Side-chain changes in a minibinder against a Macro domain-containing protein

The target was a Macro domain-containing protein, or possibly one domain of it.

Target sequence: MKITVLLGDIAQLSVDALVNAANSSLLGGGGVDGAIHRAAGKKLLEECRTLNGCRTGEAKLTKGYNLPAKHVIHTVGPVWNGGSKGEKELLRDCYFNSLELAEKNGFQSIAFPCISTGRYRFPLDLAAKTAIETVVRYANETSKLEKVIFICNDQLNYTHYSDLLKKINEPSIIVEL

Starting binder sequence: MRSKEFSERIFKLYRKAAYIAELEDLDEAAEEIEDLYEMVMNGKDYSGYQRYFENLTEEDFKRIVKEKIREARRKKRQ

This is the structural model for those sequences.
């Protein structure tokens, strides 16, 4: 499995599955979610209406429509409330359940935004660690996913991911910085 | 008073307001409506404010989200 980190706009990536940091409505919002909906067009919004929302930690699959990405995996990250309400485990579930959907559907590439680190206020370093640990553990258990992209829209997240990825020493993983 | 029926009605109101805000490209309103929903349903720790949102009725939620959309529409026309 190849793992890389980019600084850029997730809505421009050409991958099999693009992960959207959604809210429980699945009906759009600001930030990454808004950028994805604007780029995908209103048919994405209409498919999301049929899904009847999404619980924190869960993930649901849609088409990519006008996105370069073939599909969107919508996941709902936790709101940070001090760390004693299972926030780390819920964030891990977002990554794990998104990876499971990608594997089940035979996808070879997946891109993750920095889930919960915007308005949801998850500490950036802990979120990056949780994301990378979940992907690394998943890579050791499967060979079908060929590429995982972490894409950050800000320098602080990018630095945390870069620093952690430099430390990976796993035989199943090739880090591309 | 967070019954299953109350939660389901609040969620339906939330989704309706989110859909309108997304269709009309009202990003600020969409974010404010999402924040209100999370405060009401998941008890965000705002020092001293938890009690206010614990007593918020379905009619209060509906009124507040409608006002957020109305305000955002007004700003967009300026």
């Amino acid at each position: 499995m190849k793992i890389t980190v980019l600084l850029g706009d997730i809505a421009q990536l050409s991958v099999d599955a693009l992960v959207n940091a959604a809210n429980s409505s699945l009906l759009g919002g600001g930030g990454v979610d808004g950028a994805i909906h604007r780029a995908a067009g209103k048919k994405l919004l209409e498919e999301c209406r049929t899904l009847n929302g999404c619980r924190t930690g869960e993930a649901k699959l849609t088409k990519g429509y006008n996105l370069p990405a073939k599909h969107v995996i919508h996941t709902v990250g936790p709101v940070w409330n001090g760390g004693s309400k299972g926030e780390k485990e819920l964030l891990r579930d977002c990554y794990f359940n998104s990876l499971e959907l990608a594997e089940k559907n035979g996808f070879q590439s997946i891109a993750f935004p920095c889930i919960s680190t915007g308005r949801y206020r998850f500490p950036l370093d802990l979120a990056a660690k949780t994301a990378i640990e979940t992907v690394v553990r998943y890579a050791n258990e499967t060979s079908k996913l060929e590429k995982v992209i972490f894409i950050c829209n800000d320098q602080l997240n990018y630095t945390h991911y870069s620093d952690l990825l430099k430390k990976i020493n796993e035989p199943s993983i090739i880090v591309e910085l | 008073m967070r019954s299953k029926e109350f939660s389901e009605r609040i969620f339906k109101l939330y989704r309706k307001a989110a859909y309108i805000a997304e269709l009309e490209d009202l990003d600020e309103a969409a974010e404010e409506i999402e924040d209100l929903y999370e405060m009401v349903m998941n008890g965000k720790d705002y020092s001293g404010y938890q009690r206010y949102f614990e007593n918020l009725t379905e009619e209060d939620f509906k009124r507040i989200v409608k006002e957020k959309i109305r305000e955002a529409r007004r700003k967009k026309r300026q």

All structures and effects on binding were computed, and none was tested experimentally.

The first design was F11K+Y19N+D45N. Binder Phe11 had packed against target Ser24, Ser25 and Gly53, and binder Tyr19 against target Leu45, Glu46 and Arg49, hydrogen-bonding to the latter two. The binder's Asp45 had no steady partner. The modeled complex appeared far less stable than with the starting binder, which remained the incumbent. No reliable pose emerged, plausibly because two aromatic surfaces were removed together.

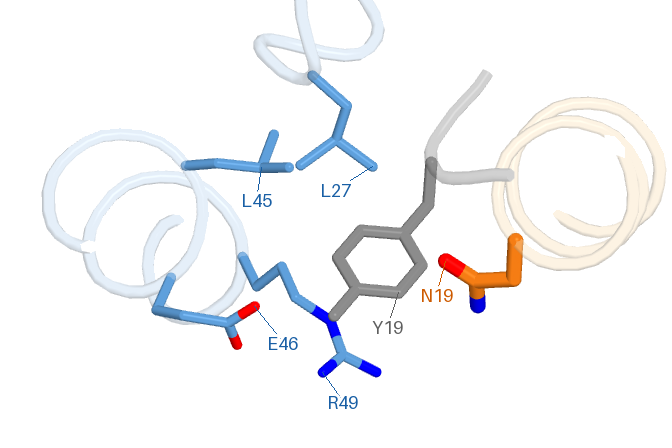
Y19N overlaid on the earlier pose near target Leu45, Glu46 and Arg49, with the old side chain gray, the new one orange and target residues blue. Dashes in these pictures mark polar contacts in a single prediction; the text follows the consensus of the predictions, so the two can differ.

F11L+E31H altered Phe11 again, along with binder Glu31, which had touched target Gly30 and held target Arg119 through a salt bridge and a backbone hydrogen bond. Predicted binding deteriorated sharply, and the binder could not be placed with confidence. Histidine, being mostly neutral, would replace the salt bridge poorly.

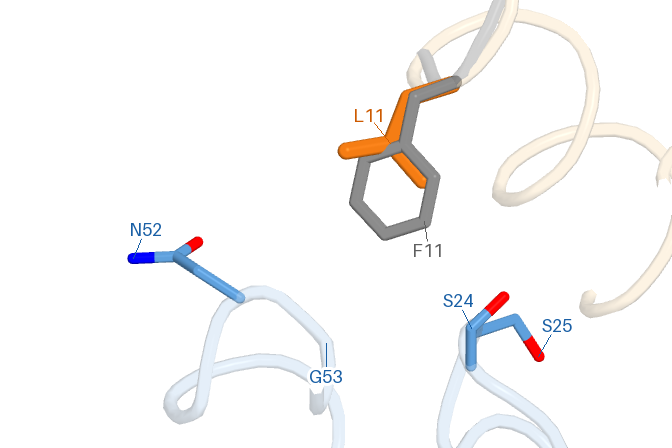
F11L overlaid on the earlier pose near target Ser24, Ser25 and Gly53.

A18M+E31Y replaced Glu31 and binder Ala18, which had only grazed target Ser25 and Leu27. This variant probably bound far less strongly. Its pose was uncertain, but lost charge or crowding by the larger side chains could have been responsible.

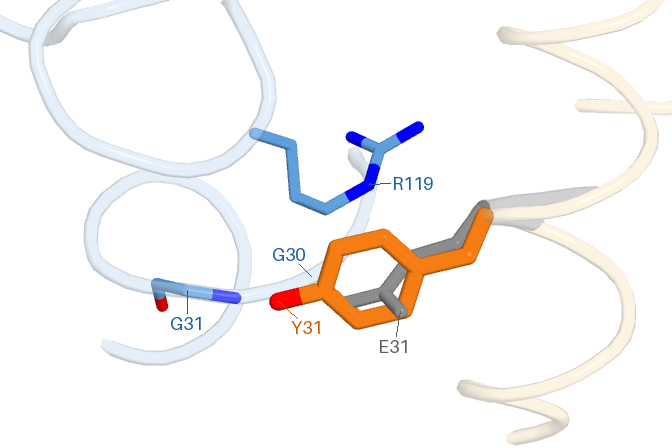
E31Y overlaid on the earlier pose near target Gly30 and Arg119.

In R15M+E31V+E38Y, binder Arg15 had hydrogen-bonded to the target backbone at Ser25, Cys48 and Arg49, Glu31 had paired with target Arg119, and binder Glu38 had brushed target Ser24. The changes were expected to weaken binding greatly. The pose shifted, Met15 kept only some packing, and Val31 scarcely reached the arginine. New hydrogen bonds from Tyr38 to target Ser24 and Tyr120 apparently could not compensate.

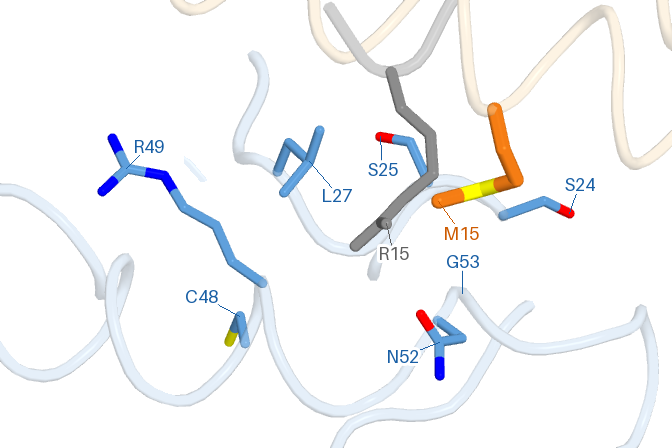
R15M near target Ser25, Cys48 and Arg49.

D27P+E31D changed two binder acids that had formed salt bridges, Asp27 with target Arg38 and Glu31 with target Arg119. Predicted binding improved, and this design became the incumbent. Pro27 had no steady partner, whereas Asp31 retained the salt bridge and gained a hydrogen bond to the backbone of target Gly30. The shorter acid may have fitted this glycine-rich loop better.

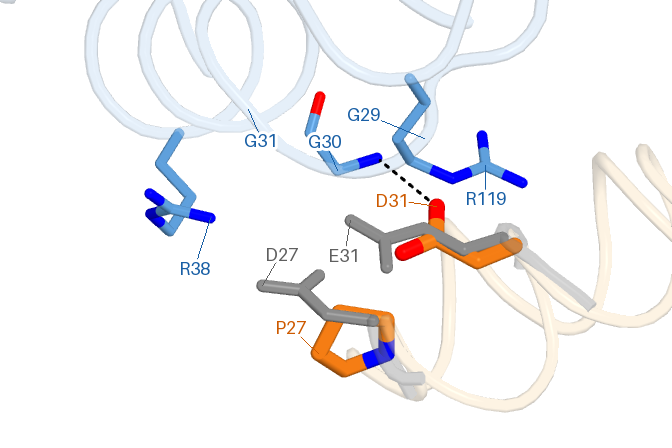
E31D and D27P near target Gly30, Arg38 and Arg119.

Next came F11V+E22K+L23W. Alongside Phe11, it replaced binder Glu22, which had touched target Leu27, Gly28, His37 and Leu45 and bonded to the Gly29 backbone, and binder Leu23, which had rested on target Lys42. The modeled complex appeared far less stable than the incumbent's and had no dependable pose. Charge reversal, added bulk or the missing ring could each have contributed.

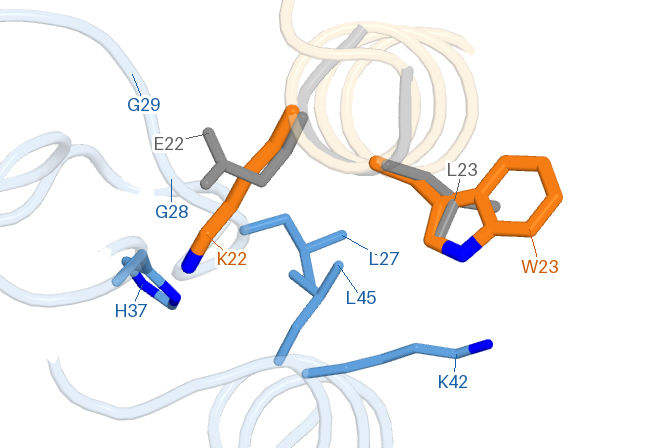
E22K and L23W overlaid on the earlier pose near target Gly29, Lys42 and Leu45.

L23F+E34L+K44Q altered Leu23 and two polar binder residues. Glu34 had contacted target Asn23, Arg119 and Tyr120, and Lys44 target Val79 and Asn81. Predicted binding deteriorated greatly, with no convincing placement. Leucine could supply neither Glu34's salt bridge to Arg119 nor its hydrogen bond to Tyr120, a possible cause.

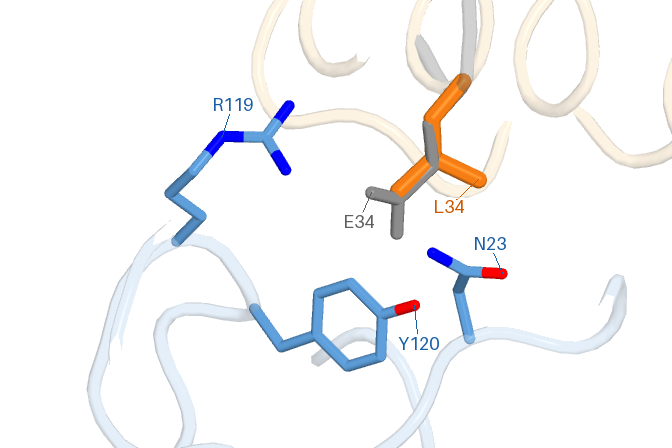
E34L overlaid on the earlier pose near target Asn23, Arg119 and Tyr120.

In Y14F+Y37M, binder Tyr14 had hydrogen-bonded to target Asn23 and packed against Ser25, while binder Tyr37 had lightly touched target Ser24. The variant probably bound much less strongly, and its pose was unresolved. Tyr14's hydroxyl may have mattered, although Tyr37 could also have supported the fold.

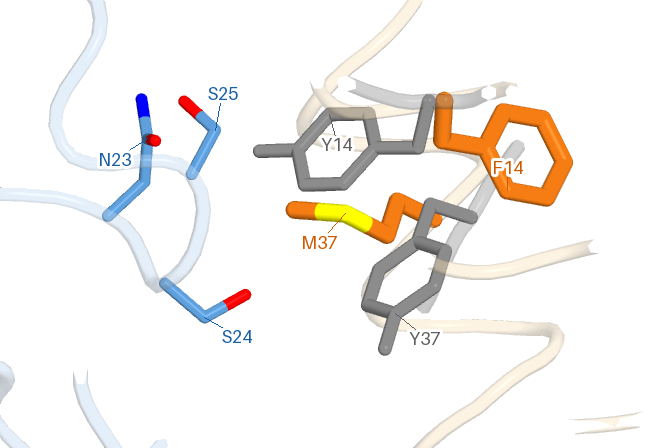
Y14F and Y37M overlaid on the earlier pose near target Asn23, Ser24 and Ser25.

E22A+E34N+Y46P shortened Glu22, from the target's Leu27–Gly29 loop, and Glu34, from beside target Arg119, and replaced binder Tyr46, a marginal contact of target Val79. The combination was expected to improve binding and became the incumbent. Ala22 touched only target Leu45, Asn34 kept target Asn23 and the Tyr120 hydrogen bond, and Pro46 had no steady partner. Binder Tyr14 gained a bond to the target's Ser25 backbone, suggesting that smaller side chains let the first helix settle better.

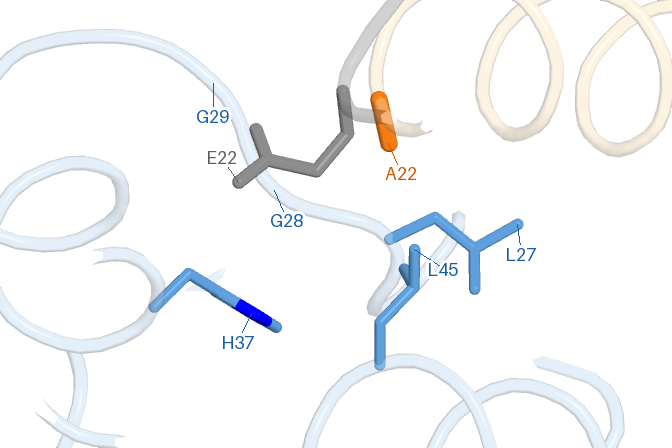
E22A near target Leu27, Gly29 and Leu45.

K44I+F53P+I64R replaced binder Lys44, which had lain against target Val79 and Asn81, and binder Phe53 and Ile64, neither in steady contact. Predicted binding improved, making this the incumbent. Ile44 kept the same partners, while Pro53 and Arg64 gained none. Isoleucine may have suited the nonpolar valine, but the contacts did not explain the gain.

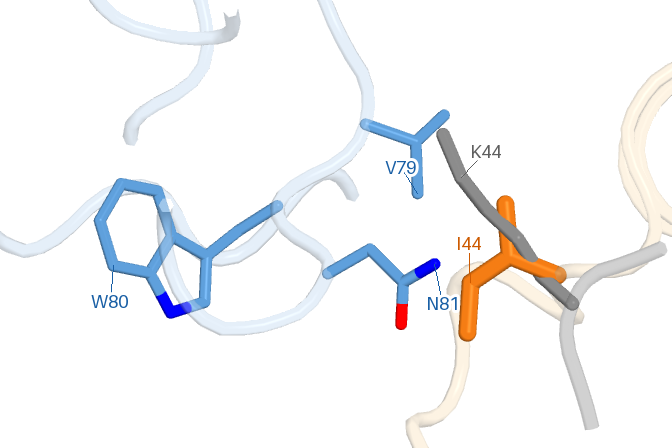
K44I near target Val79, Trp80 and Asn81.

A22G+D31M+N34S changed the binder's contacts with target Leu45, Arg119 and Tyr120, respectively. The modeled complex appeared less stable than the incumbent's. Gly22 made a backbone hydrogen bond to target Lys42, but Met31 touched only target Gly30 and Ser34 only target Asn23. Losing both the salt bridge and the Tyr120 bond probably outweighed the gain.

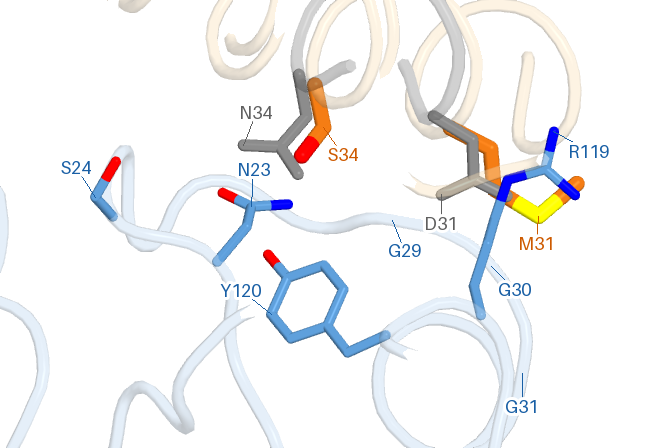
D31M and N34S near target Asn23, Gly30, Arg119 and Tyr120.

F11Y+D31A+Y37P altered binder Phe11, now against target Asn52, Asp31, paired with target Arg119, and Tyr37, at the edge of target Ser24. Predicted binding deteriorated severely, and no trustworthy pose was found. Alanine removed the charge, and proline may have distorted the second helix.

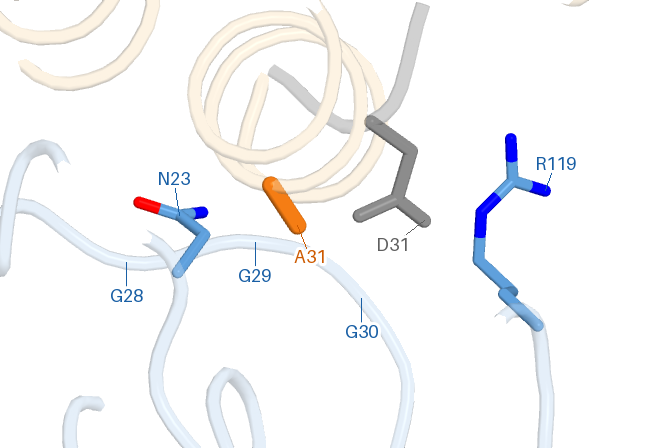
D31A overlaid on the earlier pose near target Gly29, Gly30 and Arg119.

A22Y+D31N+Y37W revisited the binder positions facing target Leu45, Arg119 and Ser24. The variant probably bound far less strongly. Tyr22 reached target His37 and Trp37 packed against target Ser24, but Asn31 touched Arg119 without a salt bridge. Binder Tyr14, Ala18 and Tyr19 also lost contacts, suggesting that added bulk displaced the first helix.

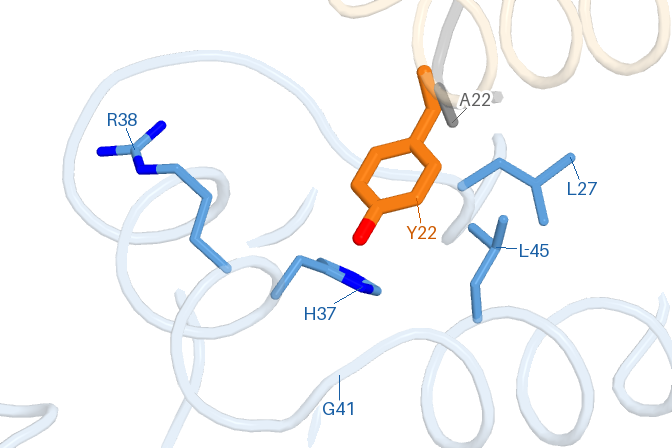
A22Y near target Leu27, His37 and Leu45.

R15K+A30L+E38A replaced Arg15, with its bonds to the target backbone, binder Ala30, which had skimmed target Gly28 and Gly29, and Glu38, now against target Val79. These changes were expected to weaken binding. Leu30 packed against both glycines, but Ala38 hardly reached the valine and Lys15 lost the backbone bonds. Positive charge alone seemed unable to replace arginine's branched set of hydrogen-bond donors.

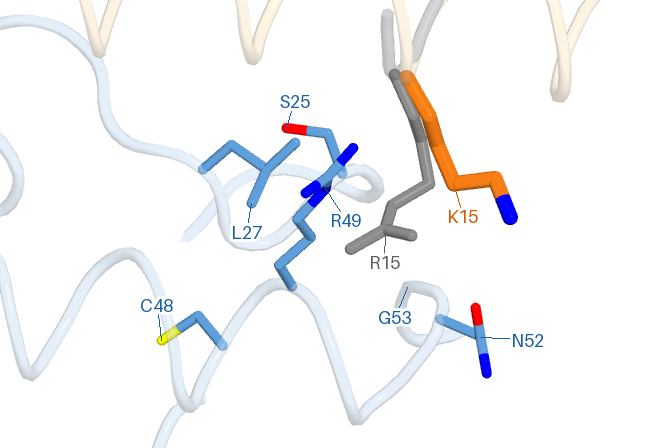
R15K near target Ser25, Cys48 and Arg49.

In D31L+N34Y+S47Q, binder Asp31 had paired with target Arg119, Asn34 had bonded to target Tyr120, and Ser47 had made a backbone hydrogen bond to target Arg121. Predicted binding worsened greatly. Tyr34 kept the Tyr120 bond, but Leu31 and Gln47 merely packed against Arg119. Nonpolar contact apparently substituted poorly for the lost salt bridge and backbone bonds.

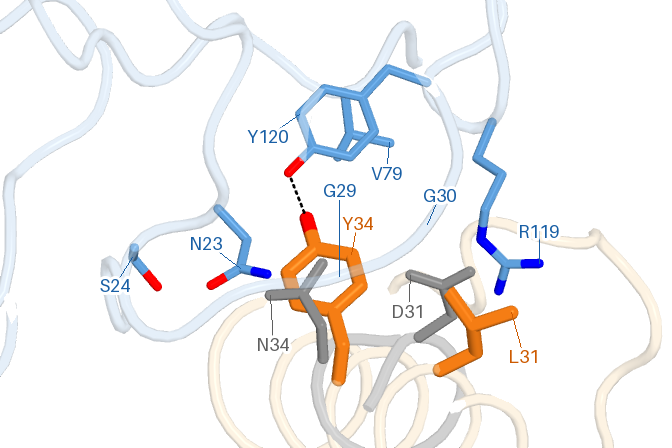
N34Y and D31L near target Gly30, Arg119 and Tyr120.

R15N+A22N+I44K changed binder Arg15, bonded to the target backbone, Ala22, against target Leu45, and Ile44, against target Val79 and Asn81. The modeled complex appeared less stable than the incumbent's. Asn22 bonded to the target's Leu27 backbone, and Lys44 bonded to Asn81 but left Val79. Asn15 made only faint contact, probably being too short to span the site.

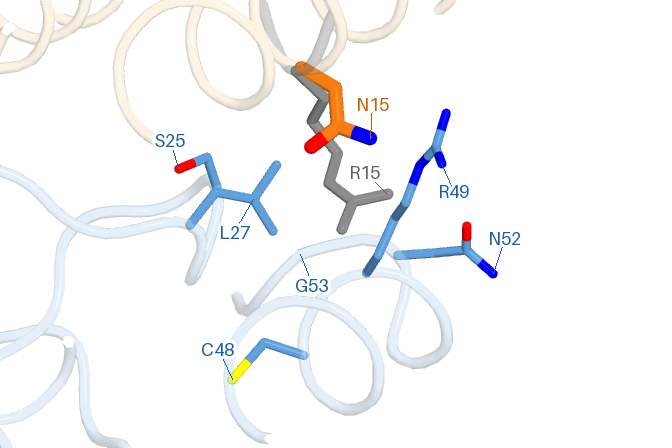
R15N near target Ser25, Cys48 and Arg49.

F11Y+Y19F+A22I altered binder Phe11, against target Asn52, Tyr19, bonded to target Glu46 and Arg49, and Ala22, against target Leu45. Predicted binding deteriorated. Tyr11 bonded to the target's Ser24 backbone and Ile22 touched target Gly28, but Phe19 lost both hydrogen bonds. Binder Tyr14 and Arg15 also lost bonds, suggesting a poorer fit along the helix.

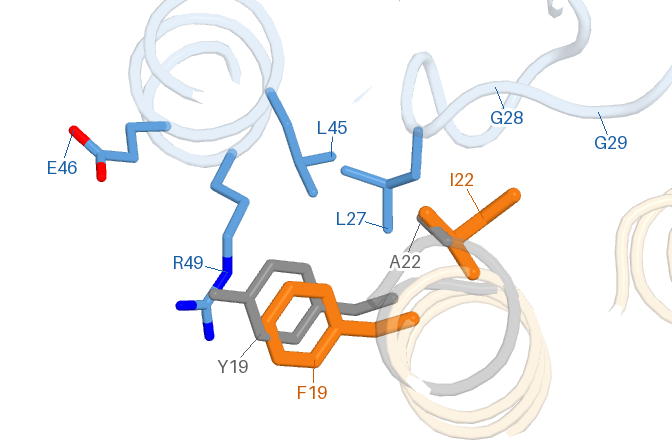
Y19F and A22I near target Gly28, Leu45, Glu46 and Arg49.

The best design carried E22A+D27P+E31D+E34N+K44I+Y46P+F53P+I64R. It had a confidently modeled interface and was predicted to bind far better than the starting binder.

Final binder sequence: MRSKEFSERIFKLYRKAAYIAALEDLPEAADEINDLYEMVMNGIDPSGYQRYPENLTEEDFKRRVKEKIREARRKKRQ

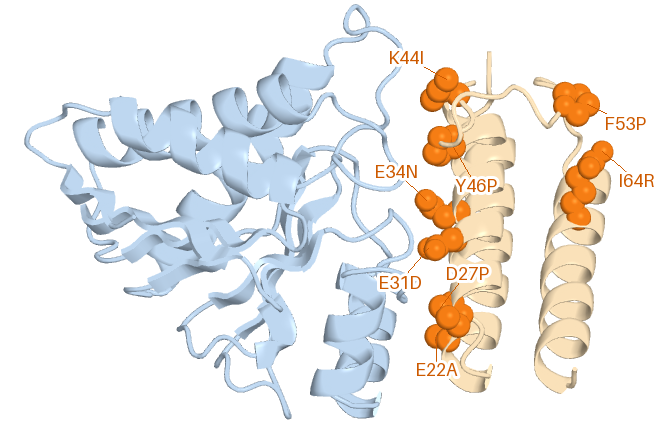
The final complex, with the target pale blue, the binder pale orange and side chains that differ from the start shown as orange spheres.

No change was tested alone, so the preferences at individual positions were inferred. On the binder's first helix, the predictions favored Phe11 against target Asn52, Tyr14 bonding to the target's Asn23–Ser25 stretch, and Arg15 reaching the backbone of target Ser25, Cys48 and Arg49. They also favored Tyr19, with its ring on target Leu45 and hydrogen bonds to Glu46 and Arg49, and a small alanine at position 22.

On the second helix, they favored a short acid at position 31, joining binder Asp35 against target Arg119, and a compact polar residue at 34 able to bond to target Tyr120. In the binder's loop, Ile44 and Pro46 ultimately covered target Val79, while Ser47 bonded to target Arg121. The predictions disfavored designs that removed the charge at 31, replaced Arg15, stripped the tyrosine hydroxyls at 14 or 19, or put bulk at 22, even when they made new contacts elsewhere.